# Side-chain replacements in a minibinder against universal stress protein A

Target, bacterial universal stress protein A: MITIMPETEDNVLAVKATEMLTSEDYEAVFIPQLKQMIAQFGKIRVLFYLDKNFTGWELGAAWDDAVFGLQHRHDFEKVAVVGDQQWVAWATKVGSYFMDGQGATYKLSEFQDAVDWIKQ

Starting binder, 93 residues: GVFERFYRYMDRLFRRLRELIDESEELRAEEPEVAALMAELMQIMPQVFKAEGEDEDDEEEEEKVEKALDRLERRLERVIERLRRRRRRRRAQ

Predicted starting complex, target first:
């Protein structure tokens, strides 16, 4: 499930990921919001909060994320991934090779640091 | 661990791919395959670190993850080599 967090404001989109993410989560919630904000602001920032019960992506969701990210790689200026999973830092680093902006990772206990950074 | 050596090698390959991705029309032709590689990686990564629980003896699951990572590595190497070959042919012509 993807839900929009109250820290969302201006060109910053903050979302929380819980359980298994589906193509419906991306196509009905995440991508429409991303497209609207890119159209309004040009370059945007995303905070992606991975809850403790986050288990991954369905193939359709992973495909939607990868395709959208590559097609819009010049439209992201900052991406923060917040999560305690050990693979998060490496995955964020790899993703950052395919965008103009900066990527950063934070533990769940560092959520406010991530919010502060993404809004700088 | 074996996954840590894999991460270093995959990181080098993705960095090389990034250096190539914006430079030519051939990179644009490979973007669908790059998206597919990234999607498969996103699905596998949560499984790579599932060793955090008390269930650590699932040798069959670990083997499936290793095989999936090997396939990703080979596919990524093929994309990189195709781009390098196309680049060499253009420079020779």
């Amino acid at each position: 499930m993807i839900t929009i967090m109250p820290e969302t404001e201006d060109n910053v989109l903050a979302v929380k990921a819980t359980e298994m993410l589906t193509s419906e989560d991306y196509e009905a919630v995440f991508i429409p919001q991303l497209k609207q904000m890119i159209a309004q602001f040009g370059k945007i920032r995303v905070l992606f909060y991975l809850d403790k019960n986050f288990t991954g992506w369905e193939l359709g969701a992973a495909w939607d994320d990868a395709v959208f990210g590559l097609q819009h790689r010049h439209d992201f200026e900052k991406v923060a991934v917040v999560g305690d999973q050990q693979w998060v830092a490496w995955a964020t680093k790899v993703g950052s090779y395919f965008m103009d902006g900066q990527g950063a990772t934070y533990k769940l206990s560092e959520f406010q640091d991530a919010v502060d950074w993404i809004k700088q | 661990g074996v996954f840590e050596r894999f991460y270093r090698y995959m990181d080098r390959l993705f960095r090389r791919l990034r250096e190539l991705i914006d430079e030519s029309e051939e990179l644009r032709a490979e973007e669908p395959e790059v998206a597919a590689l990234m999607a498969e990686l996103m699905q596998i990564m949560p499984q790579v670190f599932k060793a955090e629980g008390e269930d650590e003896d699932d040798e069959e699951e670990e083997e499936k993850v290793e095989k999936a990572l090997d396939r990703l590595e080979r596919r990524l190497e093929r994309v990189i080599e195709r781009l390098r070959r196309r680049r060499r042919r253009r420079r020779a012509q």

The site includes two helical stretches of the target, one bearing A62, W63 and L70, the other W87, W90, K93, V94, Y97 and F98, with loop residues such as W57 and R73 alongside. The binder meets it mainly through helices 1 and 2. All structures and binding outcomes here come from computation, not measurement. Each variant is compared with the parent sequence, the best design up to that point.

## D11→N

The predicted result of D11→N is poorer binding. In helix 1, D11 forms a salt bridge with target K93 and both hydrogen-bonds to and packs against target Y97. The neutral amide keeps only a faint contact with Y97, and binder R15 also loses its hydrogen bond to that tyrosine. The negative charge probably matters, and D11 is retained.

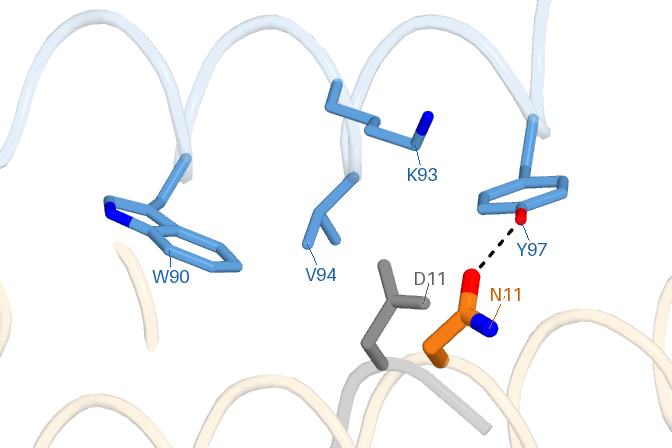
D11→N near target W90, K93, V94 and Y97, with the old side chain gray, the new one orange and target residues blue. Here and below, any dashes link polar atoms that lie close in one sampled model; the discussion ignores those that don't recur across predictions.

## R18→N

The binder bearing R18→N is predicted to engage the target far less tightly than the parent sequence. Both residues hydrogen-bond to the backbone of target Y97, and asparagine adds a bond to target R73. It no longer packs on target F98, however, suggesting that arginine's length is useful at this helix 1 position. R18 stays.

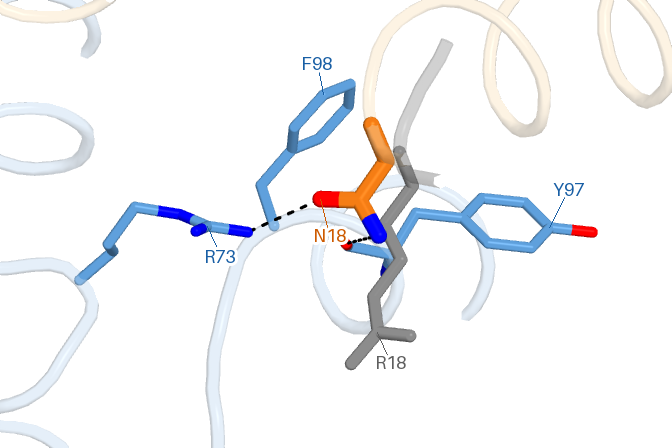
R18→N with target R73, Y97 and F98.

## E31→K

In this model, E31→K leaves the binder much worse at binding. E31, in helix 2, forms a salt bridge with target R73, whereas lysine only grazes target L70 and Q71. Losing the ion pair and bringing a positive charge near the arginine may both contribute. The replacement is discarded.

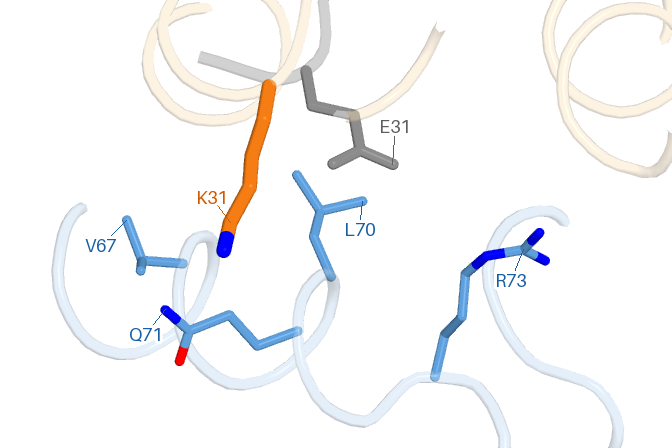
E31→K with target V67, L70, Q71 and R73.

## F14→Y, R18→T, P46→Y and E52→S

With F14→Y, R18→T, P46→Y and E52→S, the target is expected to be held far more weakly. The variant cannot be placed reliably, so its contacts are unknown. In the parent sequence, F14 and R18 cover target Y97 and F98, P46 rests on target W87, and E52 has no lasting contact. No single replacement can be blamed, and none is kept.

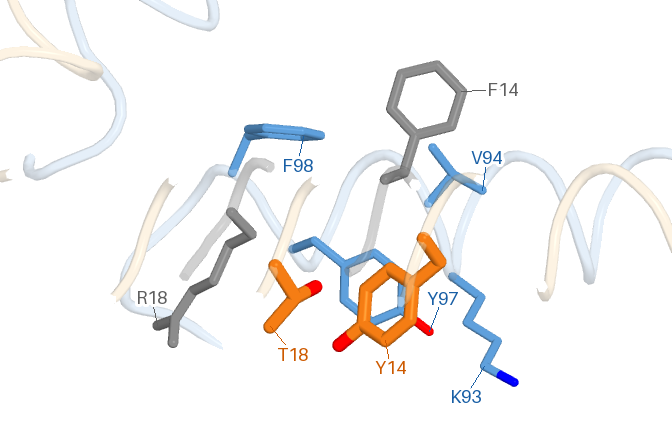
F14→Y and R18→T laid onto the earlier design's pose, with target K93, V94, Y97 and F98.

## Y7→S, F14→G and A39→V

Introducing Y7→S, F14→G and A39→V lowers predicted affinity. S7 trades packing on target W90 for a hydrogen bond to target K93, and G14 gives up the ring that covered target V94, Y97 and F98. In helix 2, V39 reaches target W63 as well as A62. The lost aromatic packing may outweigh these gains, and the set is dropped.

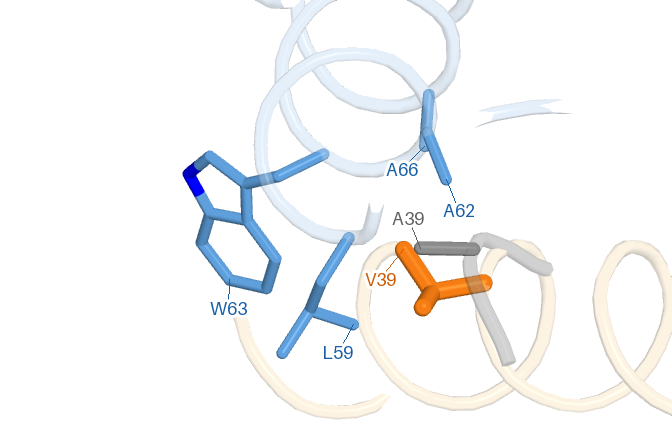
A39→V with target L59, A62, W63 and A66.

## Q43→Y

For Q43→Y, the prediction is improved binding. In helix 2, Q43 hydrogen-bonds to the backbone of target W57 and packs on target L59. Tyrosine forgoes that bond but lies against both E58 and L59, while binder P46 gains packing on target G56 and W57. A broad ring apparently suits this edge of the site. Y43 enters the parent sequence.

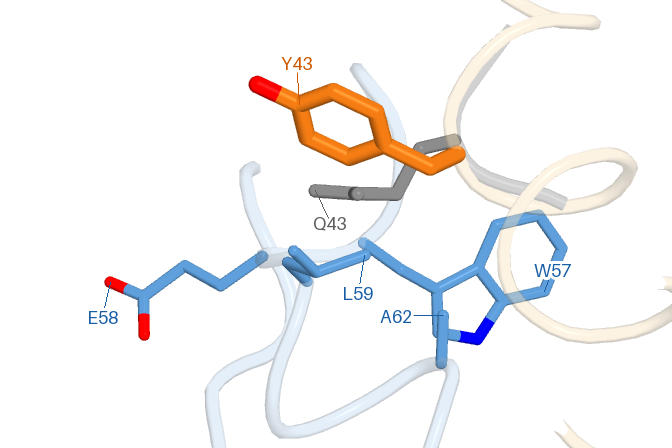
Q43→Y with target W57, E58, L59 and A62.

## F14→L

The binder bearing F14→L is modelled as engaging the target less tightly. Leucine keeps the contacts with target V94 and F98 and adds Y97, but binder R18 and V34 both lose their packing on F98. The larger, flat phenyl ring may organize this hydrophobic cluster better, and F14 remains.

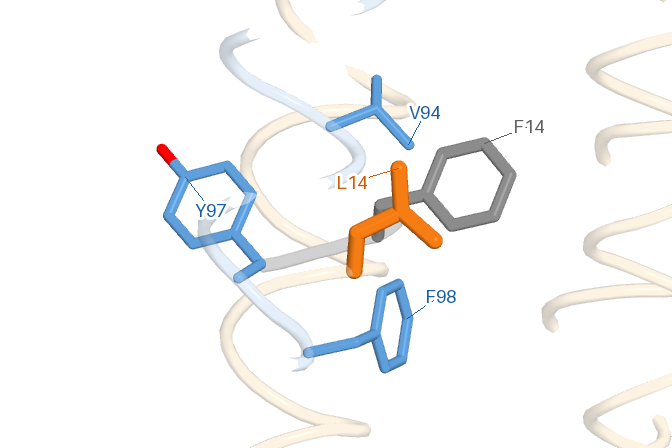
F14→L with target V94, Y97 and F98.

## E31→I

In the model, E31→I appears to leave the binder worse at binding. Isoleucine packs on target L70 but cannot form the salt bridge to target R73. Isoleucine and lysine both remove that ion pair, and the larger penalty for lysine is consistent with an added cost from charge reversal. E31 is retained.

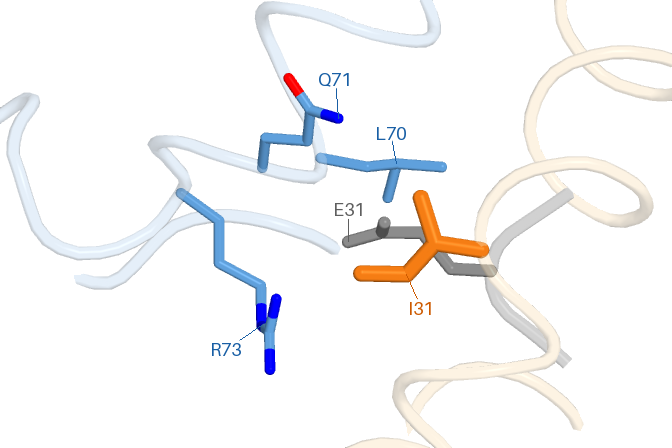
E31→I with target L70, Q71 and R73.

## V34→A, M38→W, L41→F and E52→R

Adopting V34→A, M38→W, L41→F and E52→R would greatly weaken the predicted hold on the target. In helix 2, A34 loses target L70, W38 exchanges target V94 for A66 and G95, and F41 loses target W90 and V94. Position 52 only brushes target Q86 either way. The bulkier rings may fit this surface poorly, though their effects are not separated. The variant is set aside.

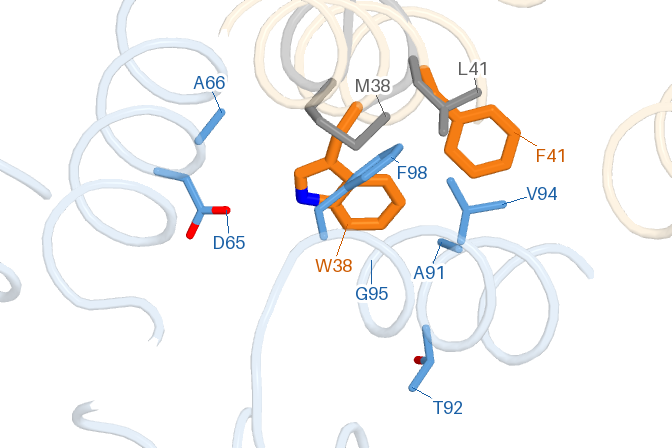
M38→W and L41→F with target D65, A66, A91, T92, V94, G95 and F98.

## I21→L, E25→G and K50→R

Introducing I21→L, E25→G and K50→R sharply lowers computed affinity. In the binder loop, L21 gains packing on target F98 and position 25 stays out of contact, while R50 in helix 2 skims target T55. Binder R18 loses F98, and binder M45 loses target W87. Glycine might loosen the loop, but the cause is unresolved. The parent sequence is unchanged.

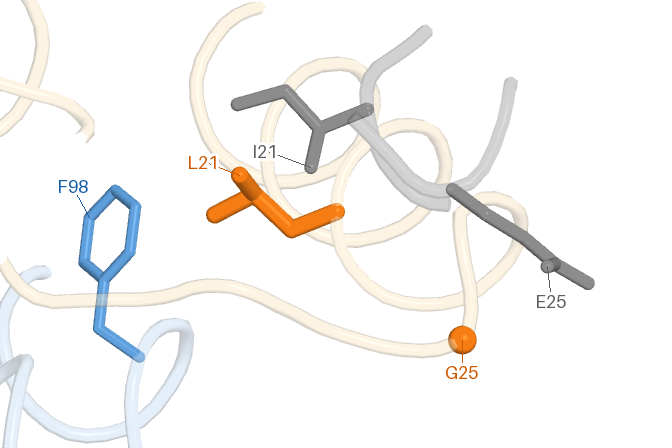
I21→L and E25→G with target F98.

## Y7→W, E31→A and A39→G

The predicted result of Y7→W, E31→A and A39→G is much poorer binding. W7 spreads over target W90, K93 and V94 but loses a backbone hydrogen bond to W90. A31 lacks the salt bridge to target R73, and G39 no longer packs firmly on target A62 and W63. Any of these losses could contribute, and the set is not kept.

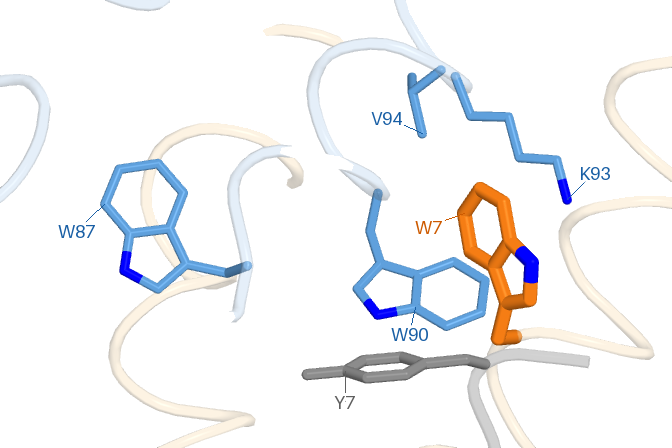
Y7→W with target W87, W90, K93 and V94.

## Y7→A, D11→E, I21→L and P32→L

The binder bearing Y7→A, D11→E, I21→L and P32→L is predicted to engage the target more tightly. A7 preserves the contacts with target W90 despite its small size. The longer E11 keeps those with target Y97 and forms a salt bridge to target K93, which D11 lacks in the current parent sequence. L21 packs on target F98, L32 on target W63, and binder L27 newly on target L70 and Q71. The credit cannot be divided, and all four are carried forward.

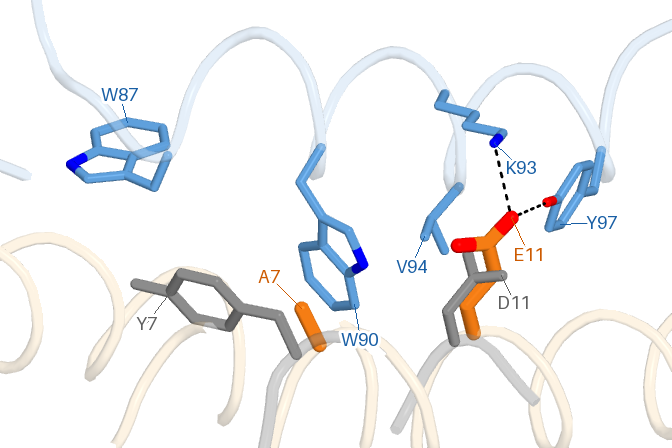
D11→E and Y7→A with target W87, W90, K93, V94 and Y97.

## A7→L, V34→I and M45→Y

In this model, A7→L, V34→I and M45→Y leave the binder far worse at binding. L7 still meets target W90, Y45 still meets target W87 and W90, and I34 adds target F98 to L70. These contacts do not explain the decline, although all three side chains are larger and crowding is possible. None is adopted.

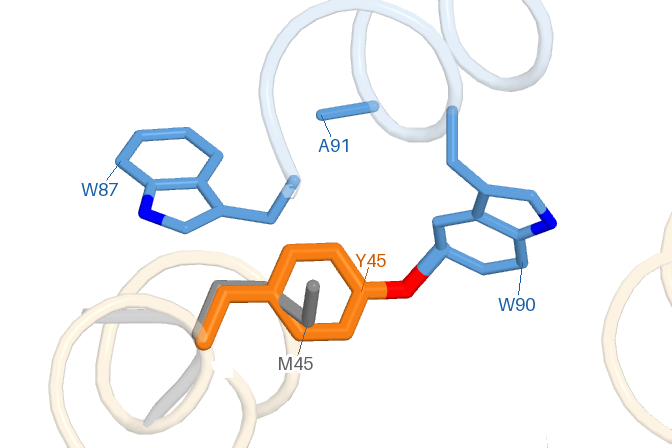
M45→Y with target W87, W90 and A91.

## R5→E

With R5→E, the target is expected to be held much more weakly. Neither residue at this helix 1 position makes lasting contact with the target, so the interface offers no explanation. The charge reversal might act through the binder's own structure. R5 stays.

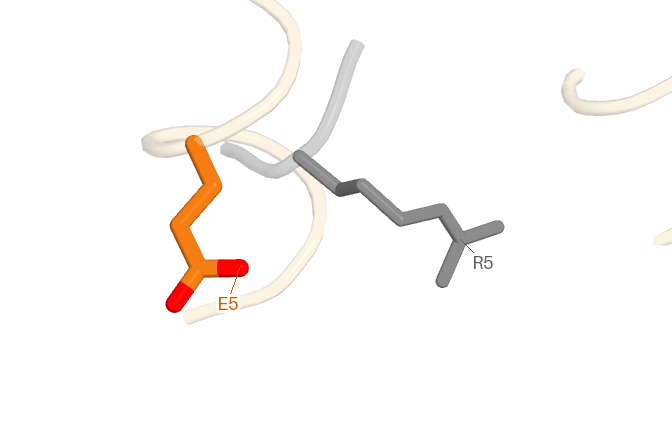
R5→E, with no target residue close enough to be drawn.

## K50→R

Introducing K50→R leaves predicted affinity about the same. Arginine preserves the charge and adds only a glancing contact with target T55. This suggests it was not the main cause of the decline when combined with I21→L and E25→G, although the parent sequence has since changed. K50 is retained.

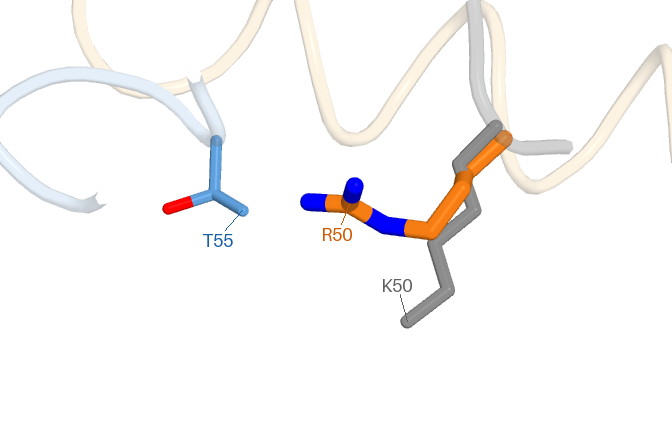
K50→R with target T55.

## E11→W, R18→L and D22→E

For E11→W, R18→L and D22→E, the prediction is far poorer binding. W11 packs on target K93, V94 and Y97 but loses the salt bridge and hydrogen bond, and L18 loses the bond to the Y97 backbone. In the loop, E22 swaps a backbone hydrogen bond to target R73 for a salt bridge. Binder L17 and L21 both leave target F98. Hydrophobic bulk seems a poor substitute for these polar anchors, though no replacement is isolated. The set is dropped.

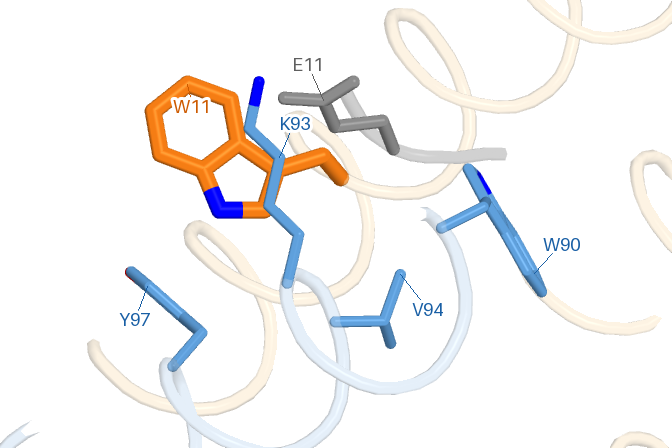
E11→W with target W90, K93, V94 and Y97.

## R18→I, S24→A, A39→L and E52→R

The binder bearing R18→I, S24→A, A39→L and E52→R is predicted to engage the target far less tightly. No dependable binding geometry emerges. In the parent sequence, R18 bonds to target Y97, loop residue S24 has a backbone hydrogen bond with target R73, A39 sits against target A62 and W63, and E52 lacks steady contact. Losing R18 is one plausible cause, given its other variants. None is carried forward.

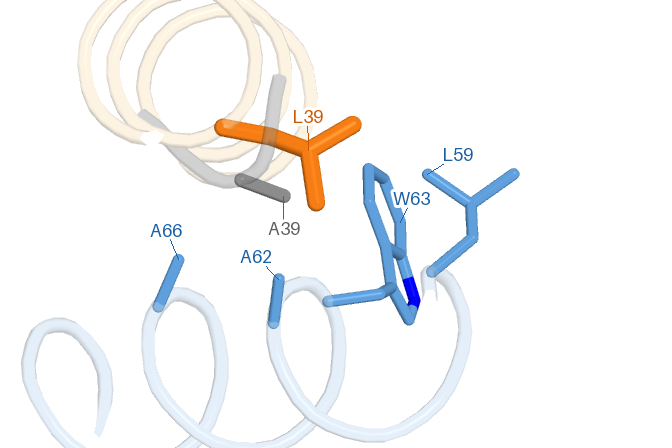
A39→L with target L59, A62, W63 and A66.

## G53→E

In the model, G53→E leaves the binder about as good at binding as before. Glycine at this helix 2 position has no stable contact, and glutamate only just reaches target Q86, consistent with a peripheral role. The parent sequence is unchanged.

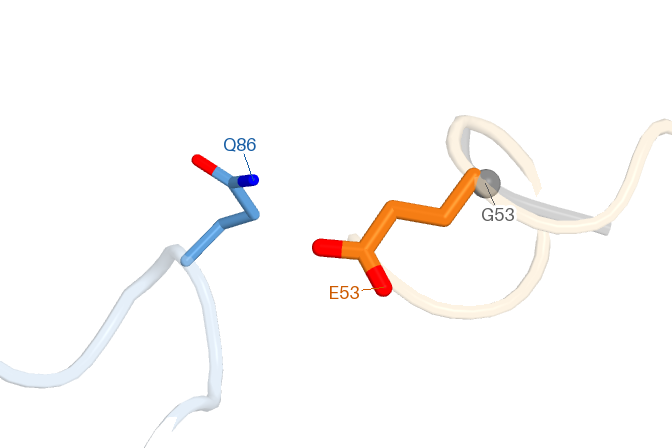
G53→E with target Q86.

## M10→I, R28→E and G53→E

With M10→I, R28→E and G53→E, the target is expected to be held more tightly. I10 packs on target W90 as methionine did, loop residue E28 has no steady contact, and E53 again grazes target Q86. Binder E11 gains packing on target W90 and V94, while A7 loses its backbone hydrogen bond. Because G53→E alone made little difference, the gain probably involves one or both of the others. All three are kept.

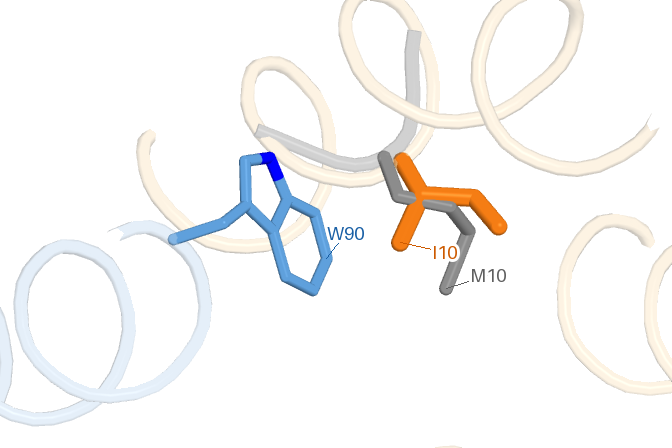
M10→I with target W90.

## Final design

The best design carries Y7→A, M10→I, D11→E, I21→L, R28→E, P32→L, Q43→Y and G53→E. It is predicted to bind far better than the starting binder, with a confidently modelled interface.

Final sequence: GVFERFARYIERLFRRLRELLDESEELEAEELEVAALMAELMYIMPQVFKAEEEDEDDEEEEEKVEKALDRLERRLERVIERLRRRRRRRRAQ

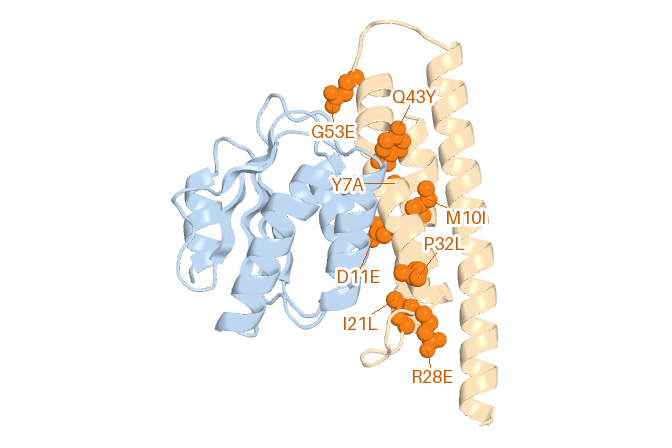
The final complex, with the target pale blue, the binder pale orange and side chains that differ from the start as orange spheres.

## What the target wants from a binder

The predictions favor a hydrophobic face bordered by specific polar contacts. In binder helix 1, they favor phenylalanine at 14 against target V94 and F98, an acid at 11 for target K93 and Y97, and arginine at 18 to reach both the Y97 backbone and F98. Binder A7 and I10 cover target W90, and loop residues L21 and L27 cover target F98 and L70, though these assignments rest on combined replacements.

In helix 2, the clearest predicted gain is tyrosine at 43 against target E58 and L59. Glutamate is favored at 31, near target R73, although its salt bridge is not a steady feature of the final model. Binder L32 and A39 meet target W63, while M38, L41, M42, M45, P46 and F49 supply nonpolar packing across target W57, W87, W90 and F98. Positions 50 and 53 tolerate the replacements tried there singly.

The predictions argue against removing the acids at 11 and 31, shortening R18, shrinking F14 or reversing the charge of R5. Larger rings at 38, 41 and 45 also warrant caution, though they appeared only in combinations. Added contacts alone are a poor guide, since several variants gain them while losing predicted affinity.